A phenylalanine on one of the target's helices sits in the middle of this site, with leucines beside it and charged and histidine-bearing loops around it. The target is a resolvase/invertase-type recombinase catalytic domain-containing protein from Bacillota, and the binder is a 63-residue minibinder with two helices.

Target sequence: MKAVYYYRGRTGSAGFLLPEDMALLKRLFAHGSLPPKAQLRGKRCWLYLRVNTNNPAADEIGISGQDTYLRQFAEENSLQIVGVYKDYMCGWDLRRPSLRFLAREAAEKKMDYILSCKQDRIYRGHDLRGLLQYEDHMHALGVDILYPFEQD

Starting binder: SETESYATLVAGGRVWIANTTKSVKKLMKKDPERGRPALKNLKINQRKLRGMEDQLEEMEAAQ

Here is the predicted structure of the unmutated complex.
Amino acid sequence: MKAVYYYRGRTGSAGFLLPEDMALLKRLFAHGSLPPKAQLRGKRCWLYLRVNTNNPAADEIGISGQDTYLRQFAEENSLQIVGVYKDYMCGWDLRRPSLRFLAREAAEKKMDYILSCKQDRIYRGHDLRGLLQYEDHMHALGVDILYPFEQD
Amino acid sequence: SETESYATLVAGGRVWIANTTKSVKKLMKKDPERGRPALKNLKINQRKLRGMEDQLEEMEAAQ
Repeated sequence: MKAVYYYRGRTGSAGFLLPEDMALLKRLFAHGSLPPKAQLRGKRCWLYLRVNTNNPAADEIGISGQDTYLRQFAEENSLQIVGVYKDYMCGWDLRRPSLRFLAREAAEKKMDYILSCKQDRIYRGHDLRGLLQYEDHMHALGVDILYPFEQD
Repeated sequence: SETESYATLVAGGRVWIANTTKSVKKLMKKDPERGRPALKNLKINQRKLRGMEDQLEEMEAAQ
């Protein structure tokens, strides 16, 4: 994808998206490749599963289906599953207990990855900057969140 | 302002989606087997853009 350009100048000067805006757009829209199997092999992961029991129609697959898909991905990539979090809350609040718990576990160096079927399992709201800040916070703690089935 | 910064990001997103739409249309004509997954990804990203536009609308209404 080529860089995005737009004009903001009062005198006809060309304007560009800032490098940080381009990075945000790439994280949101470019479906980045997963780490290669060699990088994943032997690493520790938590599975994160979420449904909103108050509005089940908002969730495309249930806890059991998410668990099955993520365990298959972990097996295929020789990941060691060290924990599973089953979250029965809506995904509109970035401060919910599950996400705080996972950040505490990451700070204690208890995993290398979190597996979530899709990004909307982690967060379904409109605060996309907040979502990316959470991902960045986890990355600074040494944990990357992977979305193996985002495109399904 | 925060609203102006977010509007800039939304404008960038619109351009990204427009460019991707052109590319997907060409790919669907050339190689439908590769085009169908690309179209699915485009639809996902269109939903994300609509969410960003909704947020911007709320931010503008609050000013």

Every structure and outcome here comes from a model's prediction, and none from an experiment.

The phenylalanine is target F29. In the starting design, which is the first incumbent, binder helix 1 meets it with W16, and helix 2 with N45 and K48.

Step 1 makes L9A and K40N. Binder L9, on helix 1, rests against target D21, L24 and L25, while K40, on helix 2, grazes target D152. Modeling suggests that the binder loses much of its affinity. The variant cannot be placed reliably, perhaps because alanine is too short to cover the two leucines. The incumbent stays.

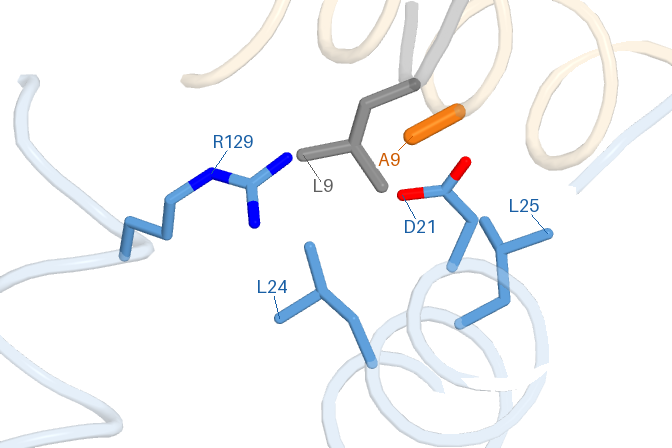
L9A beside target D21, L24, L25 and R129, with the old side chain gray, the new one orange and target residues blue. Only one of the repeated predictions is pictured each time, with dashes for its possible hydrogen bonds; the text follows the consensus of the predictions, so the two can differ.

Step 2 pairs L9T with K48H. L9 covers the leucine patch, and binder K48 lies against target F29, hydrogen-bonds to the L28 backbone and forms a salt bridge with E150. Relative to the incumbent, the pair is predicted to strongly disfavor complex formation. No dependable pose emerges. Threonine offers less nonpolar surface and histidine lacks lysine's reach, so either could be responsible.

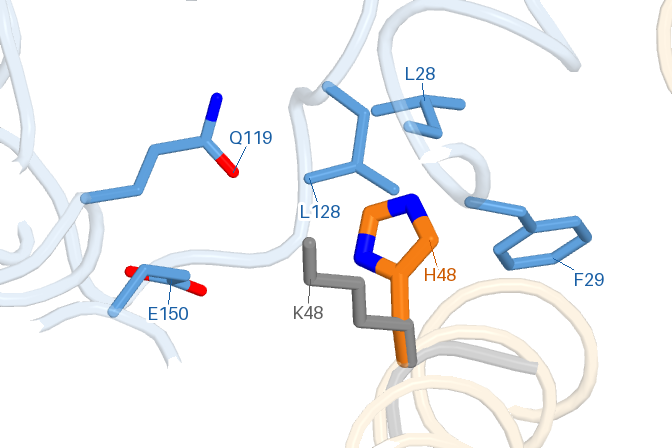
K48H overlaid on the earlier pose, with target L28, F29, Q119 and E150.

Step 3 makes N45L alone. Binder N45 touches target F29 and hydrogen-bonds to its backbone. The computed effect on binding is a large reduction. The binder's placement becomes uncertain. Leucine is close to asparagine in size but has no side-chain donor, which probably leaves that backbone without a partner.

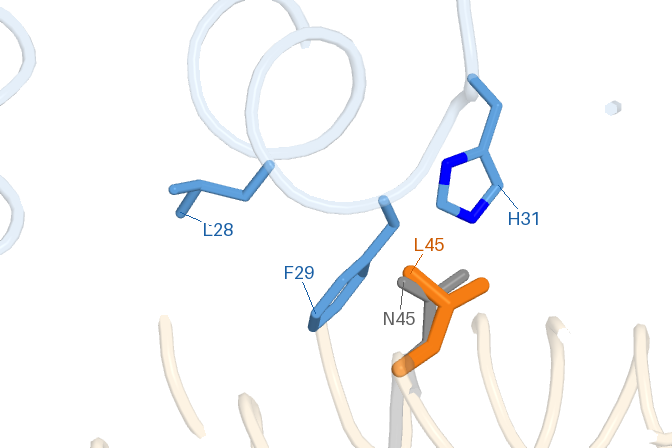
N45L overlaid on the earlier pose, with target L28, F29 and H31.

Step 4 combines K48Y and Q55S on helix 2. K48 links target L28, F29 and E150, and Q55 leans on target H126. In the model, affinity falls steeply. There is no trustworthy complex to inspect, though both the lost charge at 48 and the shorter side chain at 55 are plausible costs.

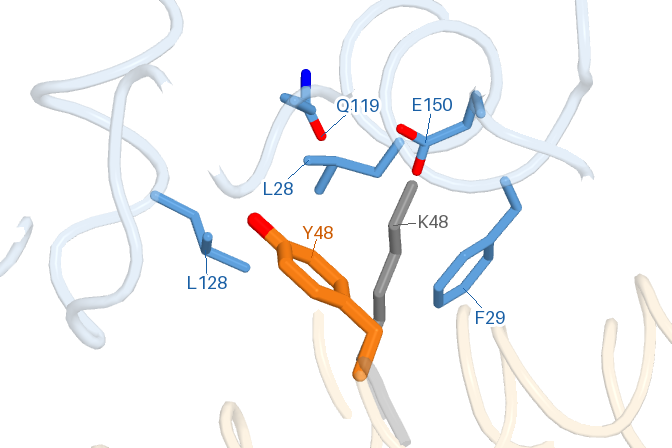
K48Y overlaid on the earlier pose, with target L28, F29, Q119 and E150.

Step 5 makes G13I, where binder helix 1 only brushes target L25 and F29. Compared with the incumbent, the mutation is expected to make complex formation much less favorable. The model finds no convincing arrangement, which suggests that the gap over the glycine is too shallow for a branched side chain. The starting design remains the incumbent.

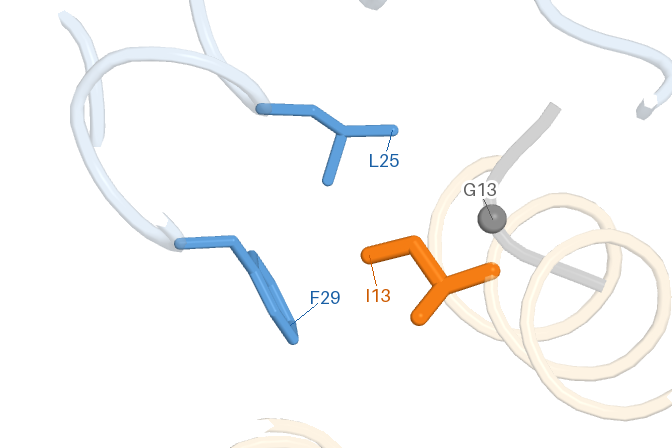
G13I facing target L25 and F29.

Step 6 pairs G13A with W16Y. G13 skims target L25 and F29, and binder W16 spreads over L25, K26, F29 and A30. The predicted effect on binding is an improvement, and both mutations carry forward. A13 now sits against F29, and Y16 keeps K26 and F29. Elsewhere, binder E2 and Y6 reach target H126, and binder I44 meets H31. A methyl group may fill the shallow gap while the smaller ring lets the helix settle, but neither mutation can be credited separately.

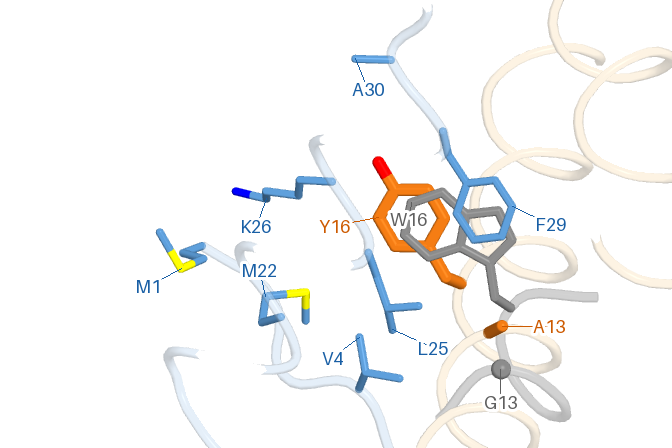
G13A and W16Y with target M22, L25, K26, F29 and A30.

Step 7 makes A13L and E58K. Binder A13 contacts target F29, and E58, late in helix 2, has only a glancing contact with target W92. Modeling indicates a large loss of affinity. The variant has no reliable pose. The charge reversal may contribute, but the resemblance to G13I points to crowding at position 13.

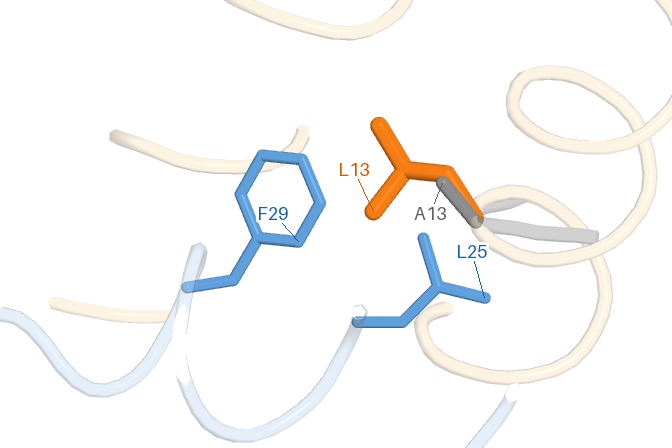
A13L facing target L25 and F29.

Step 8 makes N45H. In this incumbent, N45 rests on target F29 and hydrogen-bonds to both its backbone and target H31. The mutation seems, by prediction, to strongly disfavor the complex. H45 keeps both F29 interactions but drops the bond to H31. Binder I44 also leaves H31 and M52 leaves target L128, although binder R47 gains a bond to the D152 backbone and K48 a salt bridge with E150. The F29 bond alone is apparently not enough, and the larger ring may shift helix 2.

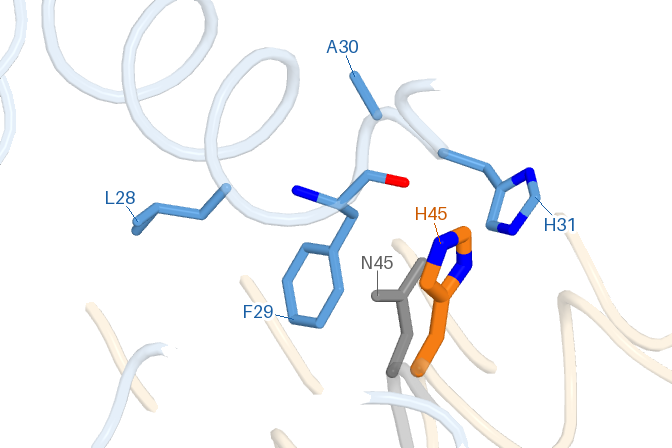
N45H with target L28, F29, A30 and H31.

Step 9 combines N41G and N45W. Binder N41 lightly touches target H31, while N45 bonds to H31 and the F29 backbone. Judged against the incumbent, modelled binding is greatly reduced. G41 has no lasting contact, and W45 lies on target K26 and F29 without either hydrogen bond. Binder R47 loses its bond to the E150 backbone, while K48 pairs with E150 and M52 reaches F29. Extra packing seems a poor substitute for asparagine's polar fit, and glycine may also loosen the helix.

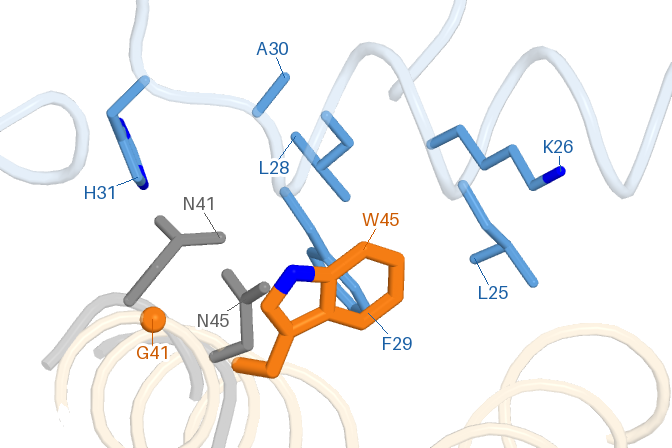
N45W and N41G with target K26, F29, A30 and H31.

Step 10 makes T20Q and N41Q. Binder T20, on helix 1, has no persistent partner, and N41 only just reaches target H31. Modeling suggests that the binder gains affinity, and this variant becomes the incumbent. Q41 lies against H31 and hydrogen-bonds to the backbones of F29 and H31, while N45 gives up its H31 bond. Q20 still makes no steady contact. Glutamine's extra methylene at 41 is the likelier explanation, though the two mutations are not tested apart.

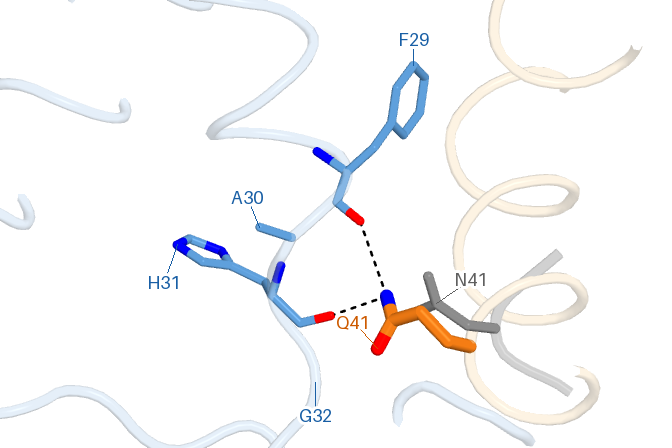
N41Q with target F29, A30, H31 and G32.

Step 11 makes N45D, replacing the amide that touches target F29 and bonds to its backbone. Relative to the incumbent, complex formation is computed to be far less favorable. D45 stays against F29 without the hydrogen bond. Binder L9 loses target L25, I44 loses E150, and R14 approaches the like-charged target R10. A regained K48 salt bridge with E150 does not compensate. Aspartate has the same shape but cannot donate to a backbone carbonyl, which is the likely cause.

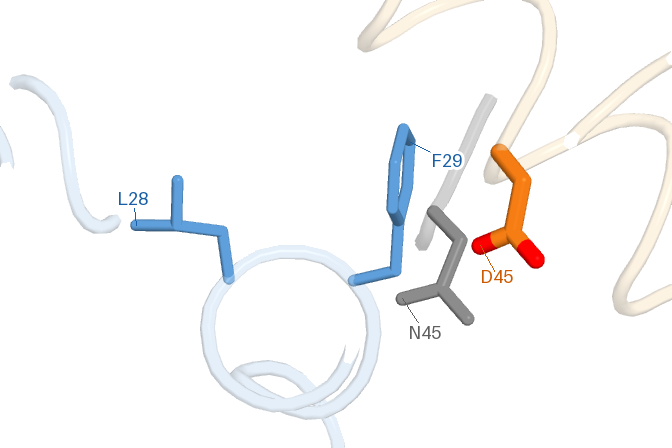
N45D with target L28 and F29.

Step 12 pairs E4K with K48Y. Binder E4 has no regular target contact, whereas K48 touches target L28, F29 and E150 and hydrogen-bonds to Q119 and the L28 backbone. The expected effect on binding is a large reduction. K4 remains off the interface. Y48 retains the packing with L28 and F29 and the Q119 bond, but loses E150 and the backbone bond. Binder N45 loses its own backbone bond, and M52 parts from target L128. As may be true in step 4, a rigid ring probably fits poorly where flexible lysine threads in.

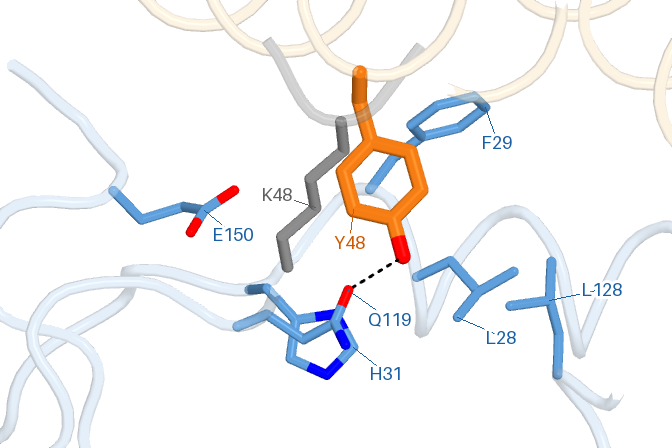
K48Y with target L28, F29, Q119, L128 and E150.

Step 13 makes E2F and Y16W. Binder E2 touches and hydrogen-bonds to target H126, and Y16 rests on K26 and F29. The model has the binder losing a great deal of affinity. F2 holds no stable contact, and binder Q55 loses target G125, while W16 covers M22, L25, K26 and F29. The lost polar link to H126 may be the cost, although tryptophan's bulk could matter too.

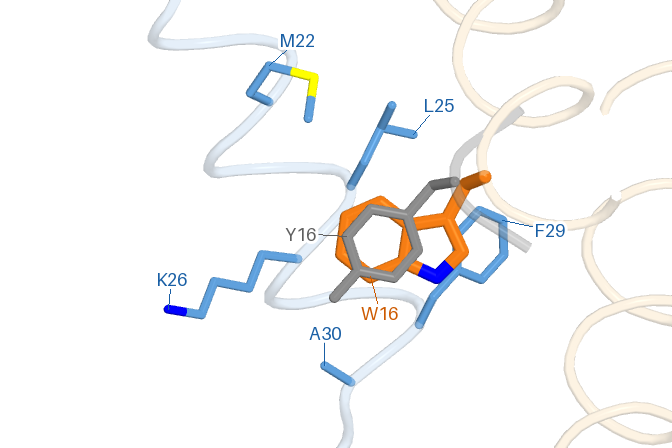
Y16W with target M22, L25, K26, F29 and A30.

Step 14 combines E2H and L9K. E2 bonds to target H126, and L9 sits on D21, L24 and L25. Against the incumbent, the pair is predicted to disfavor the complex heavily. H2 touches H126 without a hydrogen bond. K9 forms a salt bridge with D21 and keeps L24 but loses L25, and binder M52 and Q55 let go of L128 and H126, respectively. The new charge pair apparently cannot repay the lost packing and hydrogen bond.

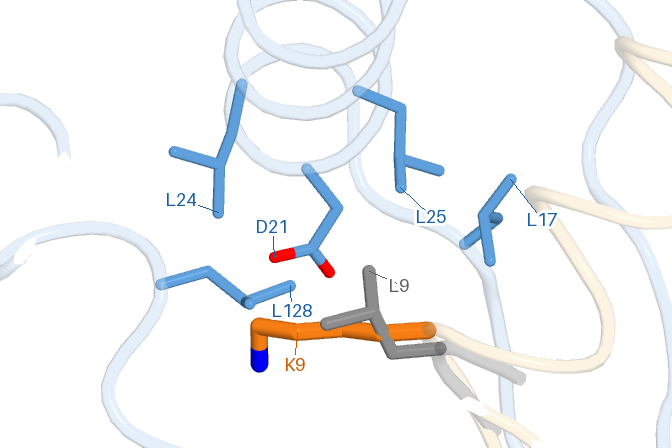
L9K with target L17, D21, L24, L25 and L128.

Step 15 makes Q55I. Binder Q55 lies against target W92, G125 and H126. The modelled effect on binding is an improvement, so the mutation is kept. I55 trades W92 for R124 and retains G125 and H126, while binder K48 stops packing against L28. A compact nonpolar side chain probably fits this loop more snugly and costs less to remove from water than an amide.

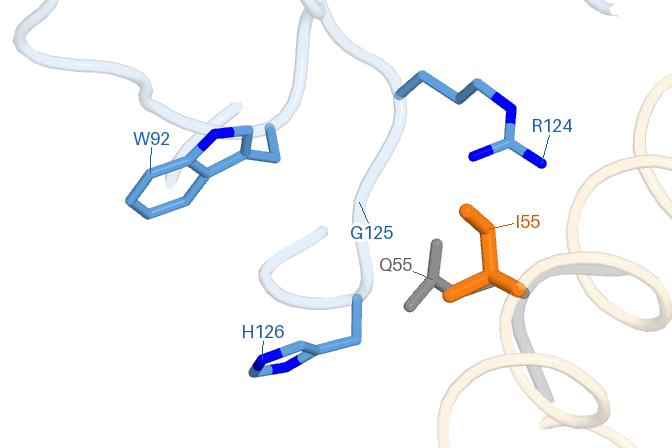
Q55I with target W92, R124, G125 and H126.

Step 16 makes L9Y and I17K on helix 1. L9 contacts target D21, L24 and L25, and I17 contacts F29. Modeling suggests that the binder loses affinity, and the incumbent stays. Y9 keeps leucine's partners, adds L128 and hydrogen-bonds to D21 and R129. K17 has no consistent contact, though binder M52 now reaches F29. Removing isoleucine from F29 may outweigh tyrosine's new contacts, but the value of Y9 alone is unresolved.

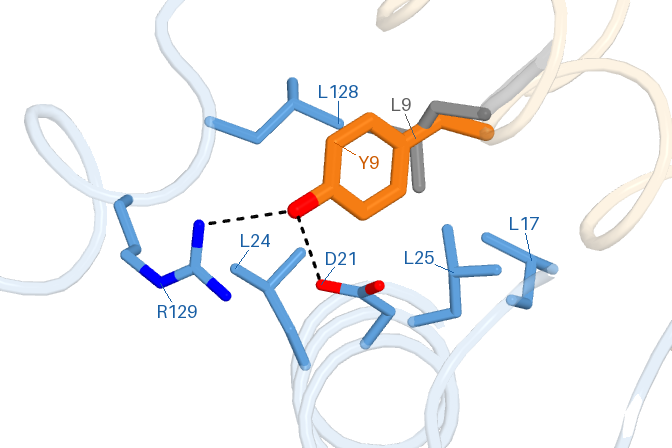
L9Y with target D21, L24, L25, L128 and R129.

The best design overall carries G13A, W16Y, T20Q, N41Q and Q55I. It is predicted to bind far better than the start, with a confidently modelled interface.

Final binder: SETESYATLVAGARVYIANQTKSVKKLMKKDPERGRPALKQLKINQRKLRGMEDILEEMEAAQ

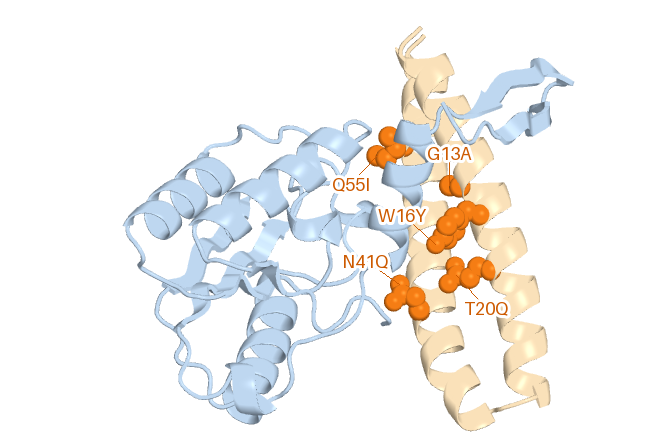
The whole final complex, with the target pale blue, the binder pale orange and side chains that differ from the start as orange spheres.

The predictions favor a binder that surrounds target F29 closely. On helix 1, that means alanine at 13, tyrosine at 16 and a nonpolar residue at 17, with leucine at 9 covering target L24 and L25. On helix 2, they favor slender hydrogen-bond donors to the target backbone, N45 for F29 and K48 for L28. Glutamine at 41 accompanies a predicted gain, though its contacts do not appear in the final interface. Around target H126, they favor glutamate at 2 and isoleucine at 55, supported by binder Y6 and M59, with M52 on target L128. Salt bridges from binder R47 to target E60 and from binder E58 to target R124 add to the modelled interface.

The predictions argue against bulky aliphatic side chains at 13, rings at 48, small or charged residues at 9, and every replacement tried at 45. The evidence is firmest at 45 and 13, where single mutations isolate the effect. Across these steps, a new contact often fails to make up for disturbing the packing and backbone hydrogen bonds around target F29.